# Reviewing nanobody edits against a Streptomyces colicin D immunity domain

A helical glutamate, flanked by other acidic residues and a leucine- and proline-bearing patch, marks this site on the colicin D immunity protein domain-containing protein from Streptomyces. All structures and binding effects here are computed, and none was measured.

Target sequence: MNPRESLLKLIDVFLSGQDRSMQIVSQIEAVTIDYFLDSDVYEILSESVSLYRPGEGLPYMDEEEMAESLEEARRALVDDTGGSE

Starting nanobody: AVQLQASGGGFVQPGGSLRLSCAASGFTNNRFPMGWFRQAPGKEREFVSYIIWYKGRTYYEDSVKGRFTISRDNSKNTVYLQMNSLRAEDTATYYCAAQPIMGEPDSGEEYWGQGTQVTVSS

The predicted pose of the binder on its target:
């Protein structure tokens, strides 16, 4: 599975509600750092991943705010495909 | 070295206004959340306001909503807190903070500036 497909799968695990833990977000972070540092995906996620601590209140993000960022990142991944991967 | 330099504190009467500034330097990039916390004597430090670099989203603690406005000048890497309708309970030391983001050497650490005193008293 290429990195784009792997990242999309992880994002969908979060968005579906199957896993919204910090562990799944840590896996999303790892793939983003390894393969997407120079992309819109990094710009979209870098701050929200760093602030994700559900249940801890501001300034930390909860599940809904993290999901909004991941939906946007998902759109960027789909829109940014060159078609030949 | 990373530095956050806060300024703009002072003495003001209730209902007055102050504008705080926080200049950041020494970061490898400017794409990170910045904001303000405050601590009154005998109390725990509390969140006041944050601004996200991405799309400039802003967040406020409930007691300051509608009175305080955070903004950011990315060309100067400087964050401002416009404080209006100040009350005695806003008296505190105000601290600028920054959260380095993923992929940075210091990710997971918060950086803090020196505090600037805001005193609201008649």
């Amino acid at each position: 599975m290429n990195p784009r497909e792997s990242l999309l799968k992880l994002i969908d695990v979060f968005l579906s509600g199957q896993d919204r833990s910090m562990q799944i977000v840590s896996q999303i972070e790892a793939v983003t750092i390894d393969y997407f540092l120079d992309s819109d995906v990094y710009e979209i996620l870098s701050e929200s991943v760093s602030l994700y601590r559900p249940g801890e209140g501001l300034p930390y993000m909860d599940e809904e705010e993290m999901a909004e960022s991941l939906e946007e990142a998902r759109r960027a991944l789909v829109d940014d495909t060159g078609g030949s991967e | 070295a990373v530095q956050l330099q806060a300024s703009g504190g002072g003495f003001v009467q209730p209902g007055g206004s102050l504008r705080l500034s926080c200049a950041a330097s020494g970061f490898t990039n400017n794409r990170f959340p910045m904001g303000w916390f405050r601590q009154a004597p005998g109390k725990e430090r509390e969140f006041v306001s944050y601004i996200i670099w991405y799309k400039g989203r802003t967040y406020y603690e409930d007691s300051v909503k509608g009175r305080f406005t955070i903004s950011r000048d990315n060309s100067k890497n400087t964050v401002y807190l416009q404080m209006n309708s100040l009350r005695a309970e806003d008296t505190a030391t105000y601290y600028c903070a920054a959260q380095p983001i993923m992929g940075e050497p210091d990710s997971g650490e918060e950086y803090w500036g020196q505090g600037t005193q805001v005193t609201v008293s008649s």

Numbering runs sequentially along each chain, without an antibody scheme. Each step edits the incumbent, the best binder so far. Residues belong to the binder unless labelled as the target's.

## Step 1: I52A, Y54N, I101M

Together, I52A, Y54N and I101M are predicted to diminish binding sharply. Both isoleucines originally rest against target E47, while Y54 lies across target E43, I44 and E72. Shrinking two CDR2 side chains may remove needed packing, but the variant cannot be placed reliably.

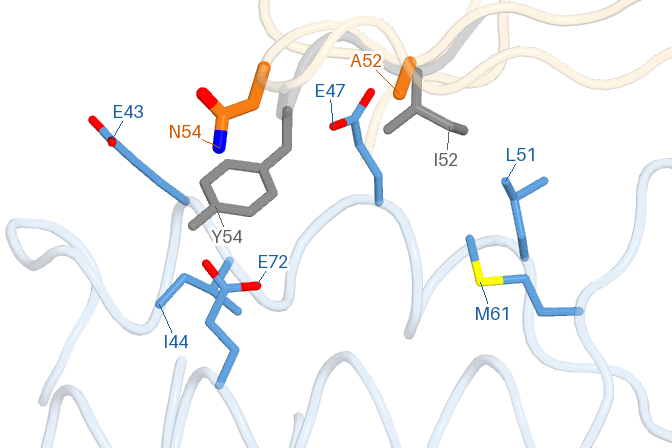
Y54N and I52A overlaid on the earlier pose near target E43, I44, E47 and E72, with old side chains gray, new ones orange and target residues blue. Here and below, any dashes link polar atoms that lie close in one sampled model; the text counts only contacts that most of the models share.

## Step 2: F32Q, M102L

Predicted affinity is lower with F32Q and M102L. In CDR3, leucine reaches target I33 but gives up methionine's contact with target L45 and the backbone hydrogen bond to target S50. Position 32 only grazes the target either way, so any effect there is probably indirect.

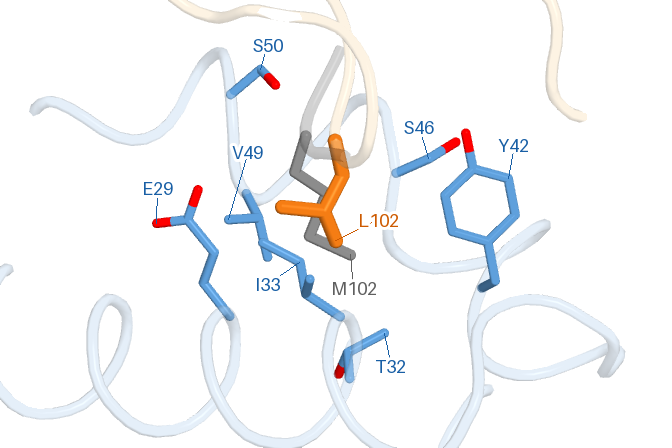
M102L among target E29, I33, Y42 and S50.

## Step 3: K55Y, I101H

The K55Y and I101H variant is expected to be a weaker binder. Tyrosine cannot reproduce lysine's salt bridge to target E72, and histidine brings a polar ring where isoleucine meets target S46 and E47. The new contacts are too uncertain to interpret.

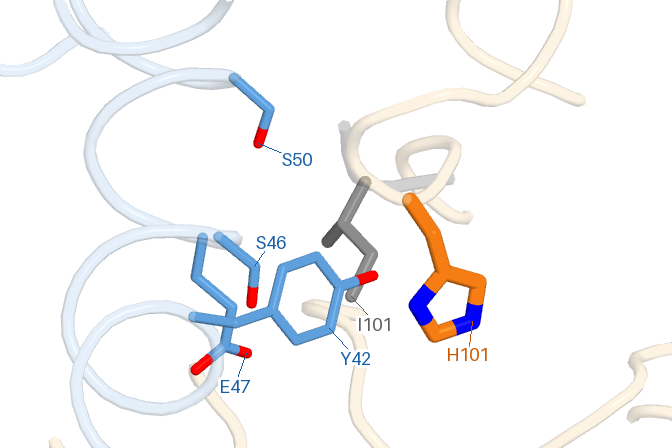
I101H beside target S46 and E47.

## Step 4: R31G, M102V

R31G with M102V is predicted to diminish binding. Glycine forfeits the CDR1 salt bridge to target E43. The shorter valine keeps its backbone hydrogen bonds and gains target I33, but stops packing against target T32, Y42 and L45. Either edit could be responsible.

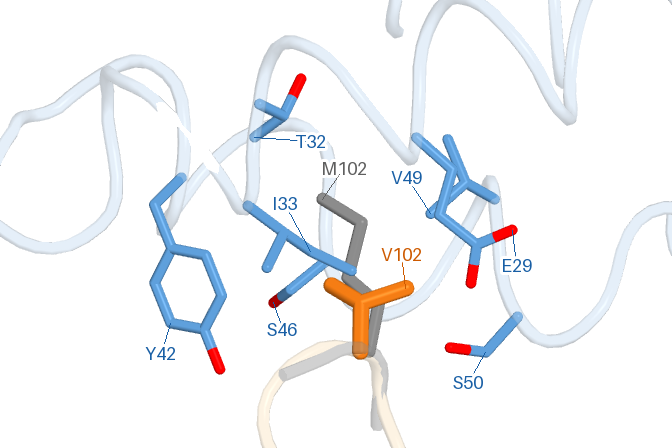
M102V near target E29, I33, S46 and V49.

## Step 5: P33Y, Y59F, G103S

With P33Y, Y59F and G103S, predicted affinity is much lower. In the incumbent, P33 sits against target E47 and L51, Y59 meets target L58, and G103 skims target I33. No dependable bound arrangement emerges for the variant, leaving the cause open.

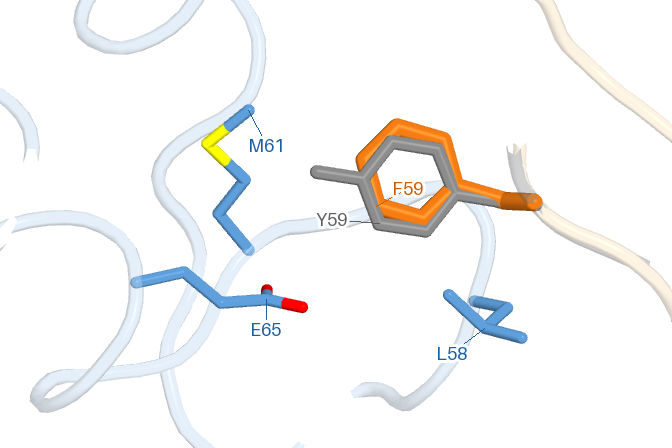
Y59F overlaid on the earlier pose near target L58, M61 and E65.

## Step 6: R31E, Y50G

A weaker binder is expected from R31E and Y50G. The salt bridge to target E43 becomes a close pair of negative charges, which probably repel. Glycine also removes the ring that lies on target P59.

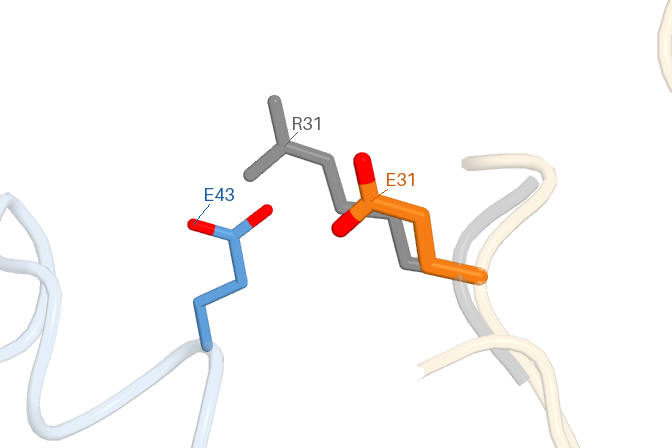
R31E next to target E43.

## Step 7: Y50F, I52R, Q99F

Y50F, I52R and Q99F are predicted to boost binding, and all three enter the incumbent. R52 keeps isoleucine's packing against target E47 and adds a salt bridge to it. F50 now covers target L51 as well as P59, while F99 extends from target L51 to P59 and Y60. Charge pairing and broader aromatic coverage are both plausible contributors.

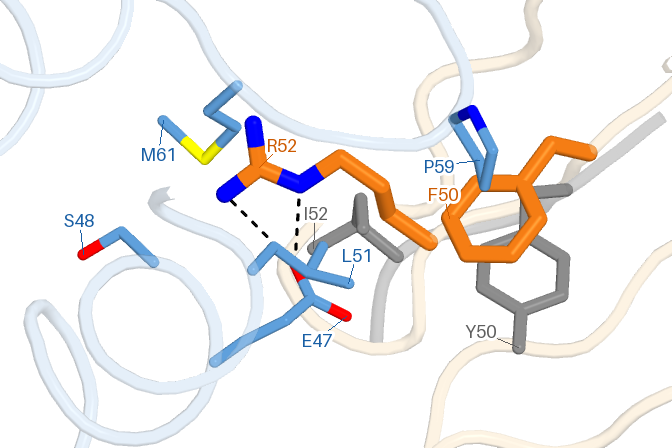
I52R and Y50F with target E47, L51, P59 and M61.

## Step 8: I101V, M102P

Predicted affinity is higher after I101V and M102P, so both carry forward. V101 still meets target S46 and E47. Proline abandons most of methionine's contacts, resting on target E29 and S50 and keeping the backbone hydrogen bond to target Y42.

Elsewhere, R52 gains target M61, R57 and Y59 gain target E65, and F99 loses target L51 and Y60. Proline restricts backbone motion, so the pair may favor a loop shape that seats CDR2 better.

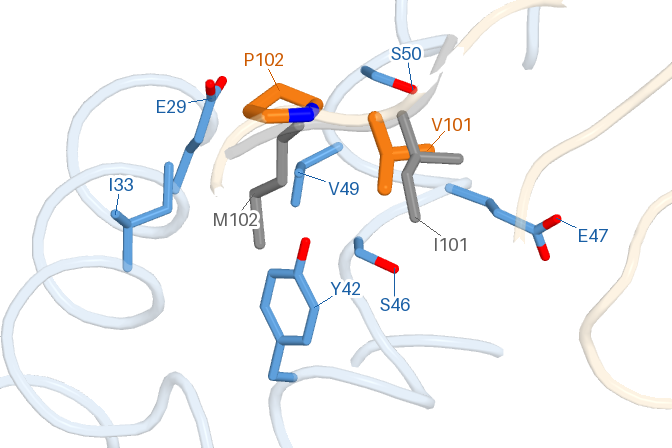
M102P and I101V facing target E29, Y42, S46, E47 and S50.

## Step 9: R52K, Y54L, P102V

R52K, Y54L and P102V leave predicted affinity about level, and the incumbent stays. Lysine trades the salt bridge with target E47 for a hydrogen bond to target S48, and leucine loses target E72. Valine adds target I33 and a backbone hydrogen bond to target S50. Gains and losses may cancel.

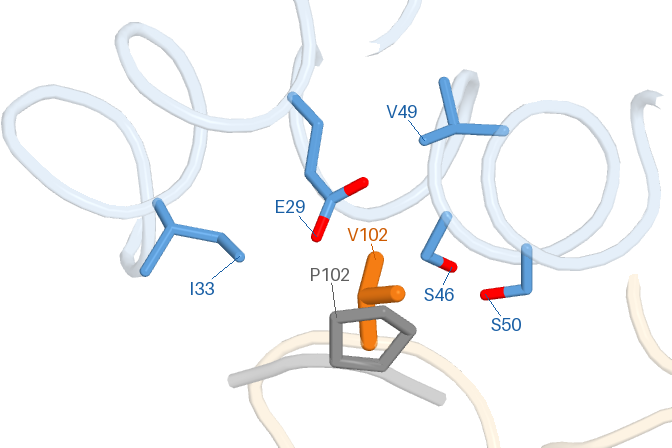
P102V near target E29, I33 and S50.

## Step 10: N30S, F50Y, P102M

Combining N30S, F50Y and P102M is expected to give a weaker binder. Methionine recovers its broad packing and Y50 hydrogen-bonds to the backbone of target P59, while position 30 remains without a stable contact. However, E104 loses target Y42 and R57 stops packing against target E65, which may outweigh those gains.

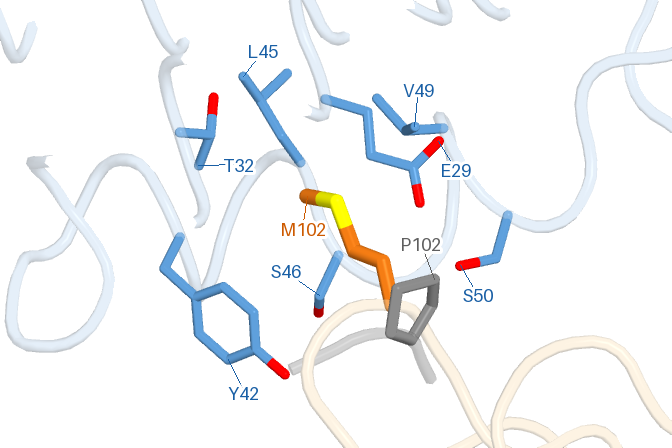
P102M among target T32, Y42, L45 and V49.

## Step 11: E104Q, D106E

E104Q and D106E are predicted to boost binding and join the incumbent. Glutamine only brushes target Y42, to which glutamate hydrogen-bonds, and position 106 has no lasting contact either way. P102 gains target I33. These contacts explain little, though removing a negative charge near an acidic surface could help.

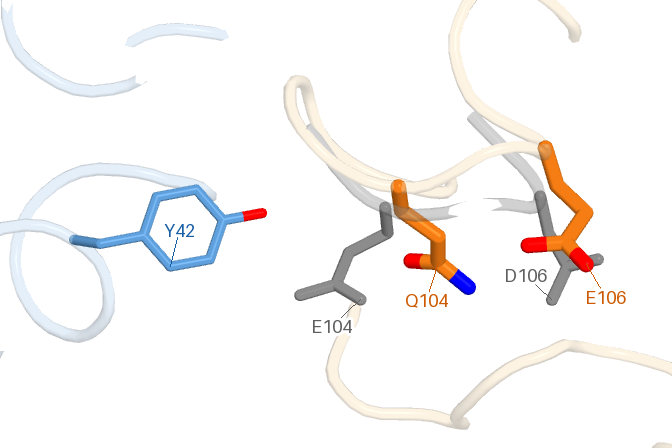
E104Q and D106E with target Y42.

## Step 12: G103V, E110I

Predicted affinity is far lower with G103V and E110I. Both original residues touch the target lightly, and neither replacement holds a contact. R52 switches its salt bridge from target E47 to E65, and framework F47 loses target P59, suggesting that the CDR3 edits disturb the wider interface.

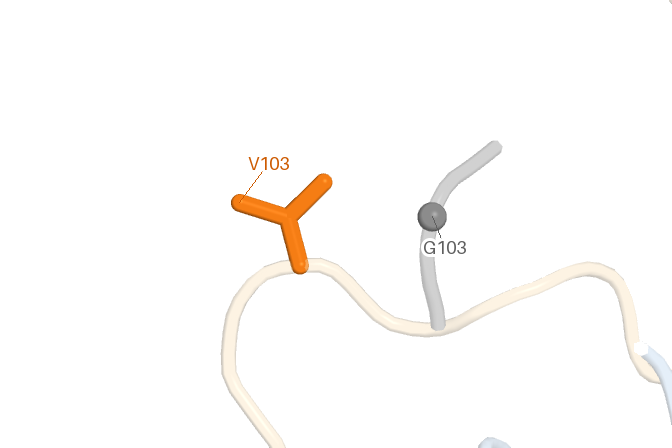
G103V with the old binder overlaid on the new pose and no target residue close enough to draw.

## Step 13: F50Y, V101I

A much weaker binder is expected when F50Y and V101I restore two starting residues. Tyrosine bonds to the backbone of target P59 and isoleucine reaches target Y42, but W53 loses its packing with target E43, as does R57 with target E65. Even slight extra bulk may shift how this incumbent sits.

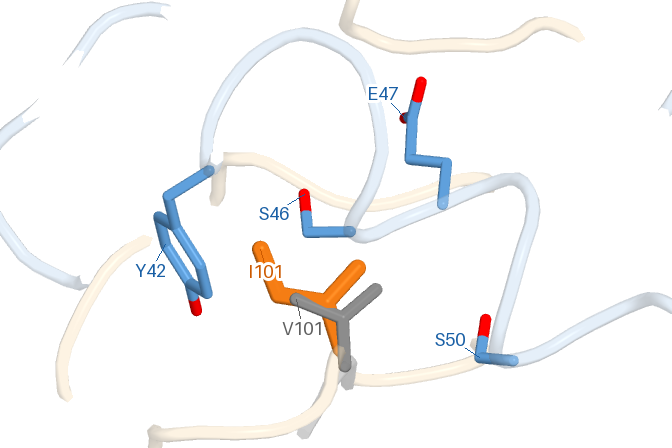
V101I beside target Y42, S46 and E47.

## Step 14: F32N, F50L, Y54R

F32N, F50L and Y54R are predicted to diminish binding greatly. Arginine replaces tyrosine's packing and hydrogen bond at target E72 with a salt bridge, yet R31 and R52 lose their bridges to target E43 and E47. L50 no longer reaches target L51, and N32 holds no contact. The new charge pair apparently cannot compensate.

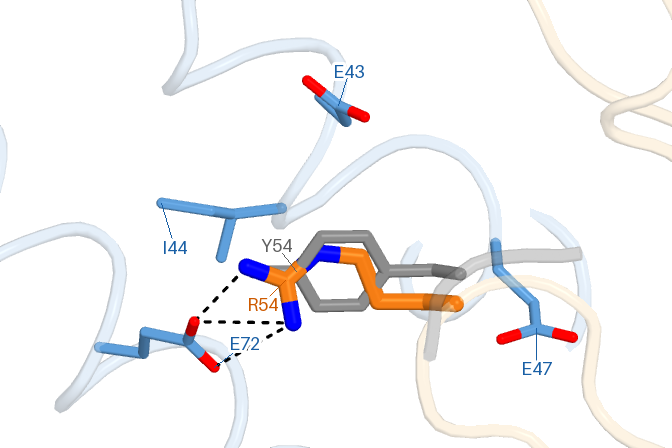
Y54R among target E43, I44, E47 and E72.

## Step 15: R31N, G103Y

With R31N and G103Y, predicted affinity is lower. Tyrosine settles against the hydrophobic target residues I33 and L37, but asparagine drops the salt bridge to target E43. That loss echoes steps 4 and 6, although none isolates position 31.

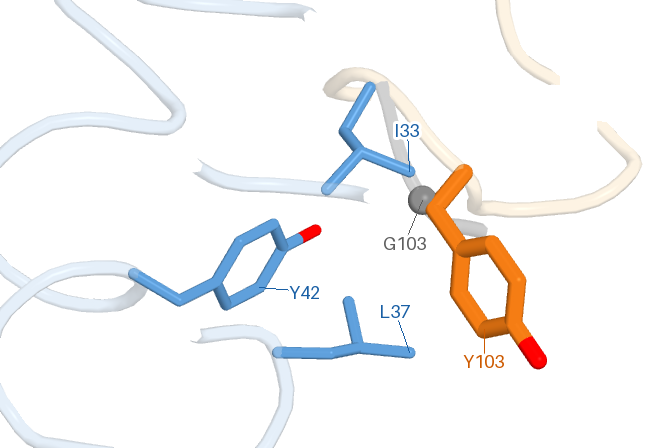
G103Y near target I33, L37 and Y42.

## Step 16: F50Y, V101I, P102M

The F50Y, V101I and P102M variant is expected to be a far weaker binder. Methionine again reaches target T32, L45 and V49, while Y50 loses target L51 and R57 loses its packing with target E65. The larger footprint at 102 does not rescue the pair from step 13.

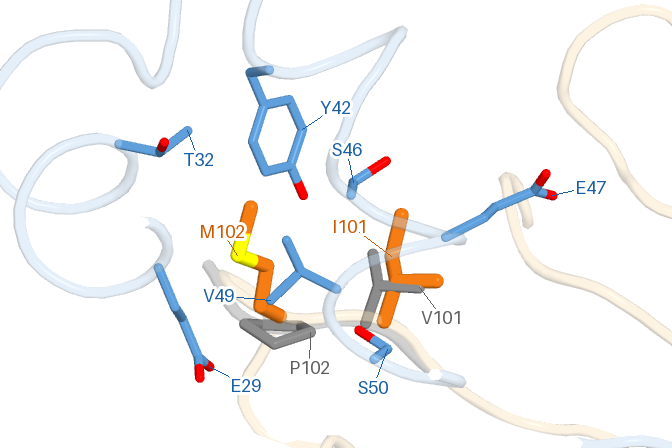
P102M and V101I facing target E29, Y42, S46 and E47.

## Step 17: P33Y, Q104V

P33Y and Q104V make predicted affinity much lower. Tyrosine adds target L51 to proline's contact with target E47, and position 104 still only grazes target Y42. Packing of R52 and R57 against target M61 and E65 disappears, so the bulky ring may displace CDR2.

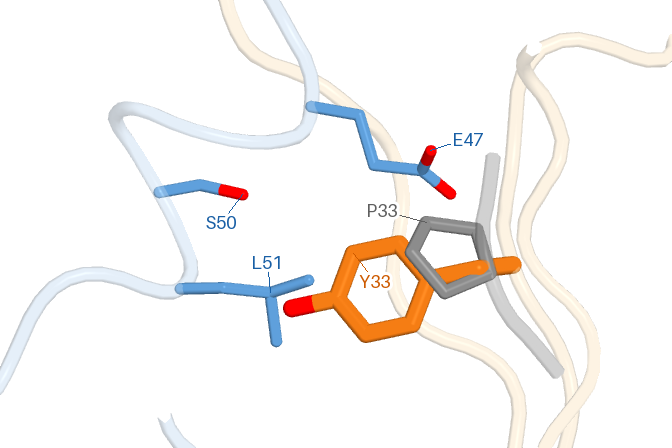
P33Y beside target E47, S50 and L51.

## Step 18: Y54F, V101F

Y54F paired with V101F is predicted to diminish binding steeply. Without its hydroxyl, residue 54 keeps its packing but loses the hydrogen bond to target E72. F101 reaches target Y42, while W53, R57 and Y59 all shed packing contacts. The missing hydroxyl, crowding at 101, or both may be at fault.

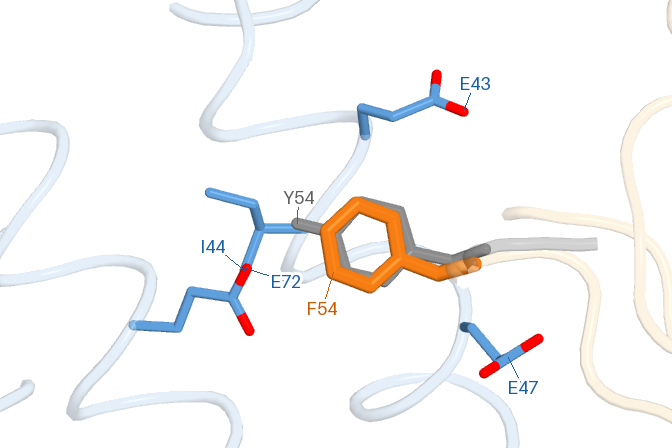
Y54F with target E43, I44, E47 and E72.

## Step 19: F50Y, V101I, Q104E

Predicted affinity is far lower for F50Y, V101I and Q104E. Y50 and I101 repeat their step 13 contacts, and R57 again loses its packing with target E65. E104 restores a negative charge without regaining the hydrogen bond to target Y42. Its share is unclear, since the other two edits suffice for a large predicted loss.

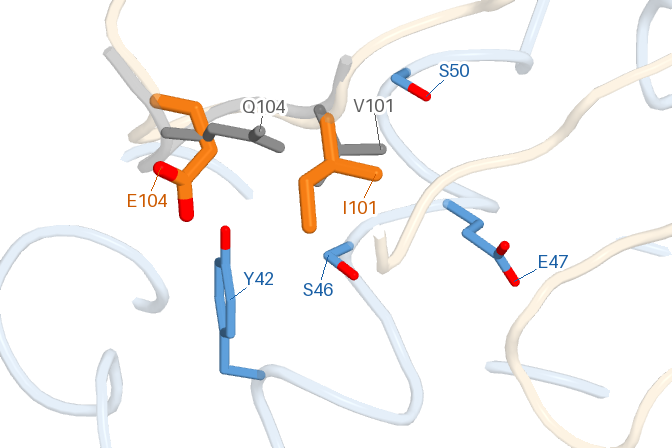
V101I and Q104E near target Y42, S46, E47 and S50.

## The resulting design

The best design is the incumbent from step 11, carrying Y50F, I52R, Q99F, I101V, M102P, E104Q and D106E. It is expected to be a much stronger binder than the starting nanobody, and its interface is modelled with confidence.

Final sequence: AVQLQASGGGFVQPGGSLRLSCAASGFTNNRFPMGWFRQAPGKEREFVSFIRWYKGRTYYEDSVKGRFTISRDNSKNTVYLQMNSLRAEDTATYYCAAFPVPGQPESGEEYWGQGTQVTVSS

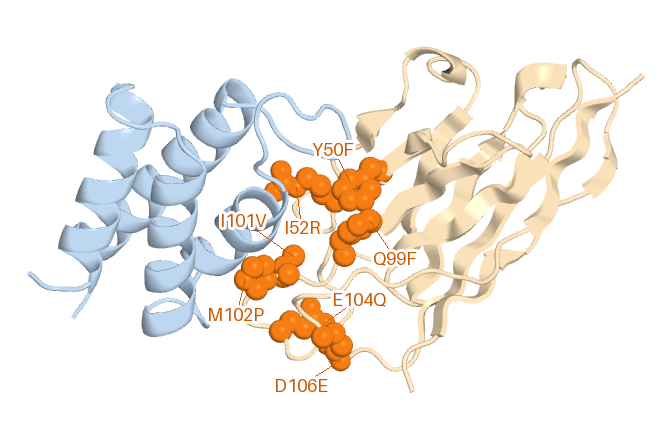
The final complex, with the target pale blue, the binder pale orange and side chains that differ from the start as orange spheres.

## What this target wants

The predictions favor positive side chains facing the target's glutamates: R31 at target E43, R52 at target E47, K55 at target E72, and R57 at target E65 and E68. The backbones of W53 and Y54 also hold target E47, while Y54 and Y59 hydrogen-bond to target E72 and E65. Aromatic F37, F47 and F50 cover the hydrophobic patch of target L51, L58 and P59. F99 keeps no firm contact in the final model.

In CDR3, the predictions favor compact V101, P102 and G103, followed by neutral Q104. They disfavor designs that remove the positive charge at 31, add bulk at 33 or 101, or restore Y50 and I101 together. Because every step combines edits, these single-position preferences remain inferences. Extra local contacts often accompany lower predicted affinity, so judge each edit by whether the CDR2 contacts survive it.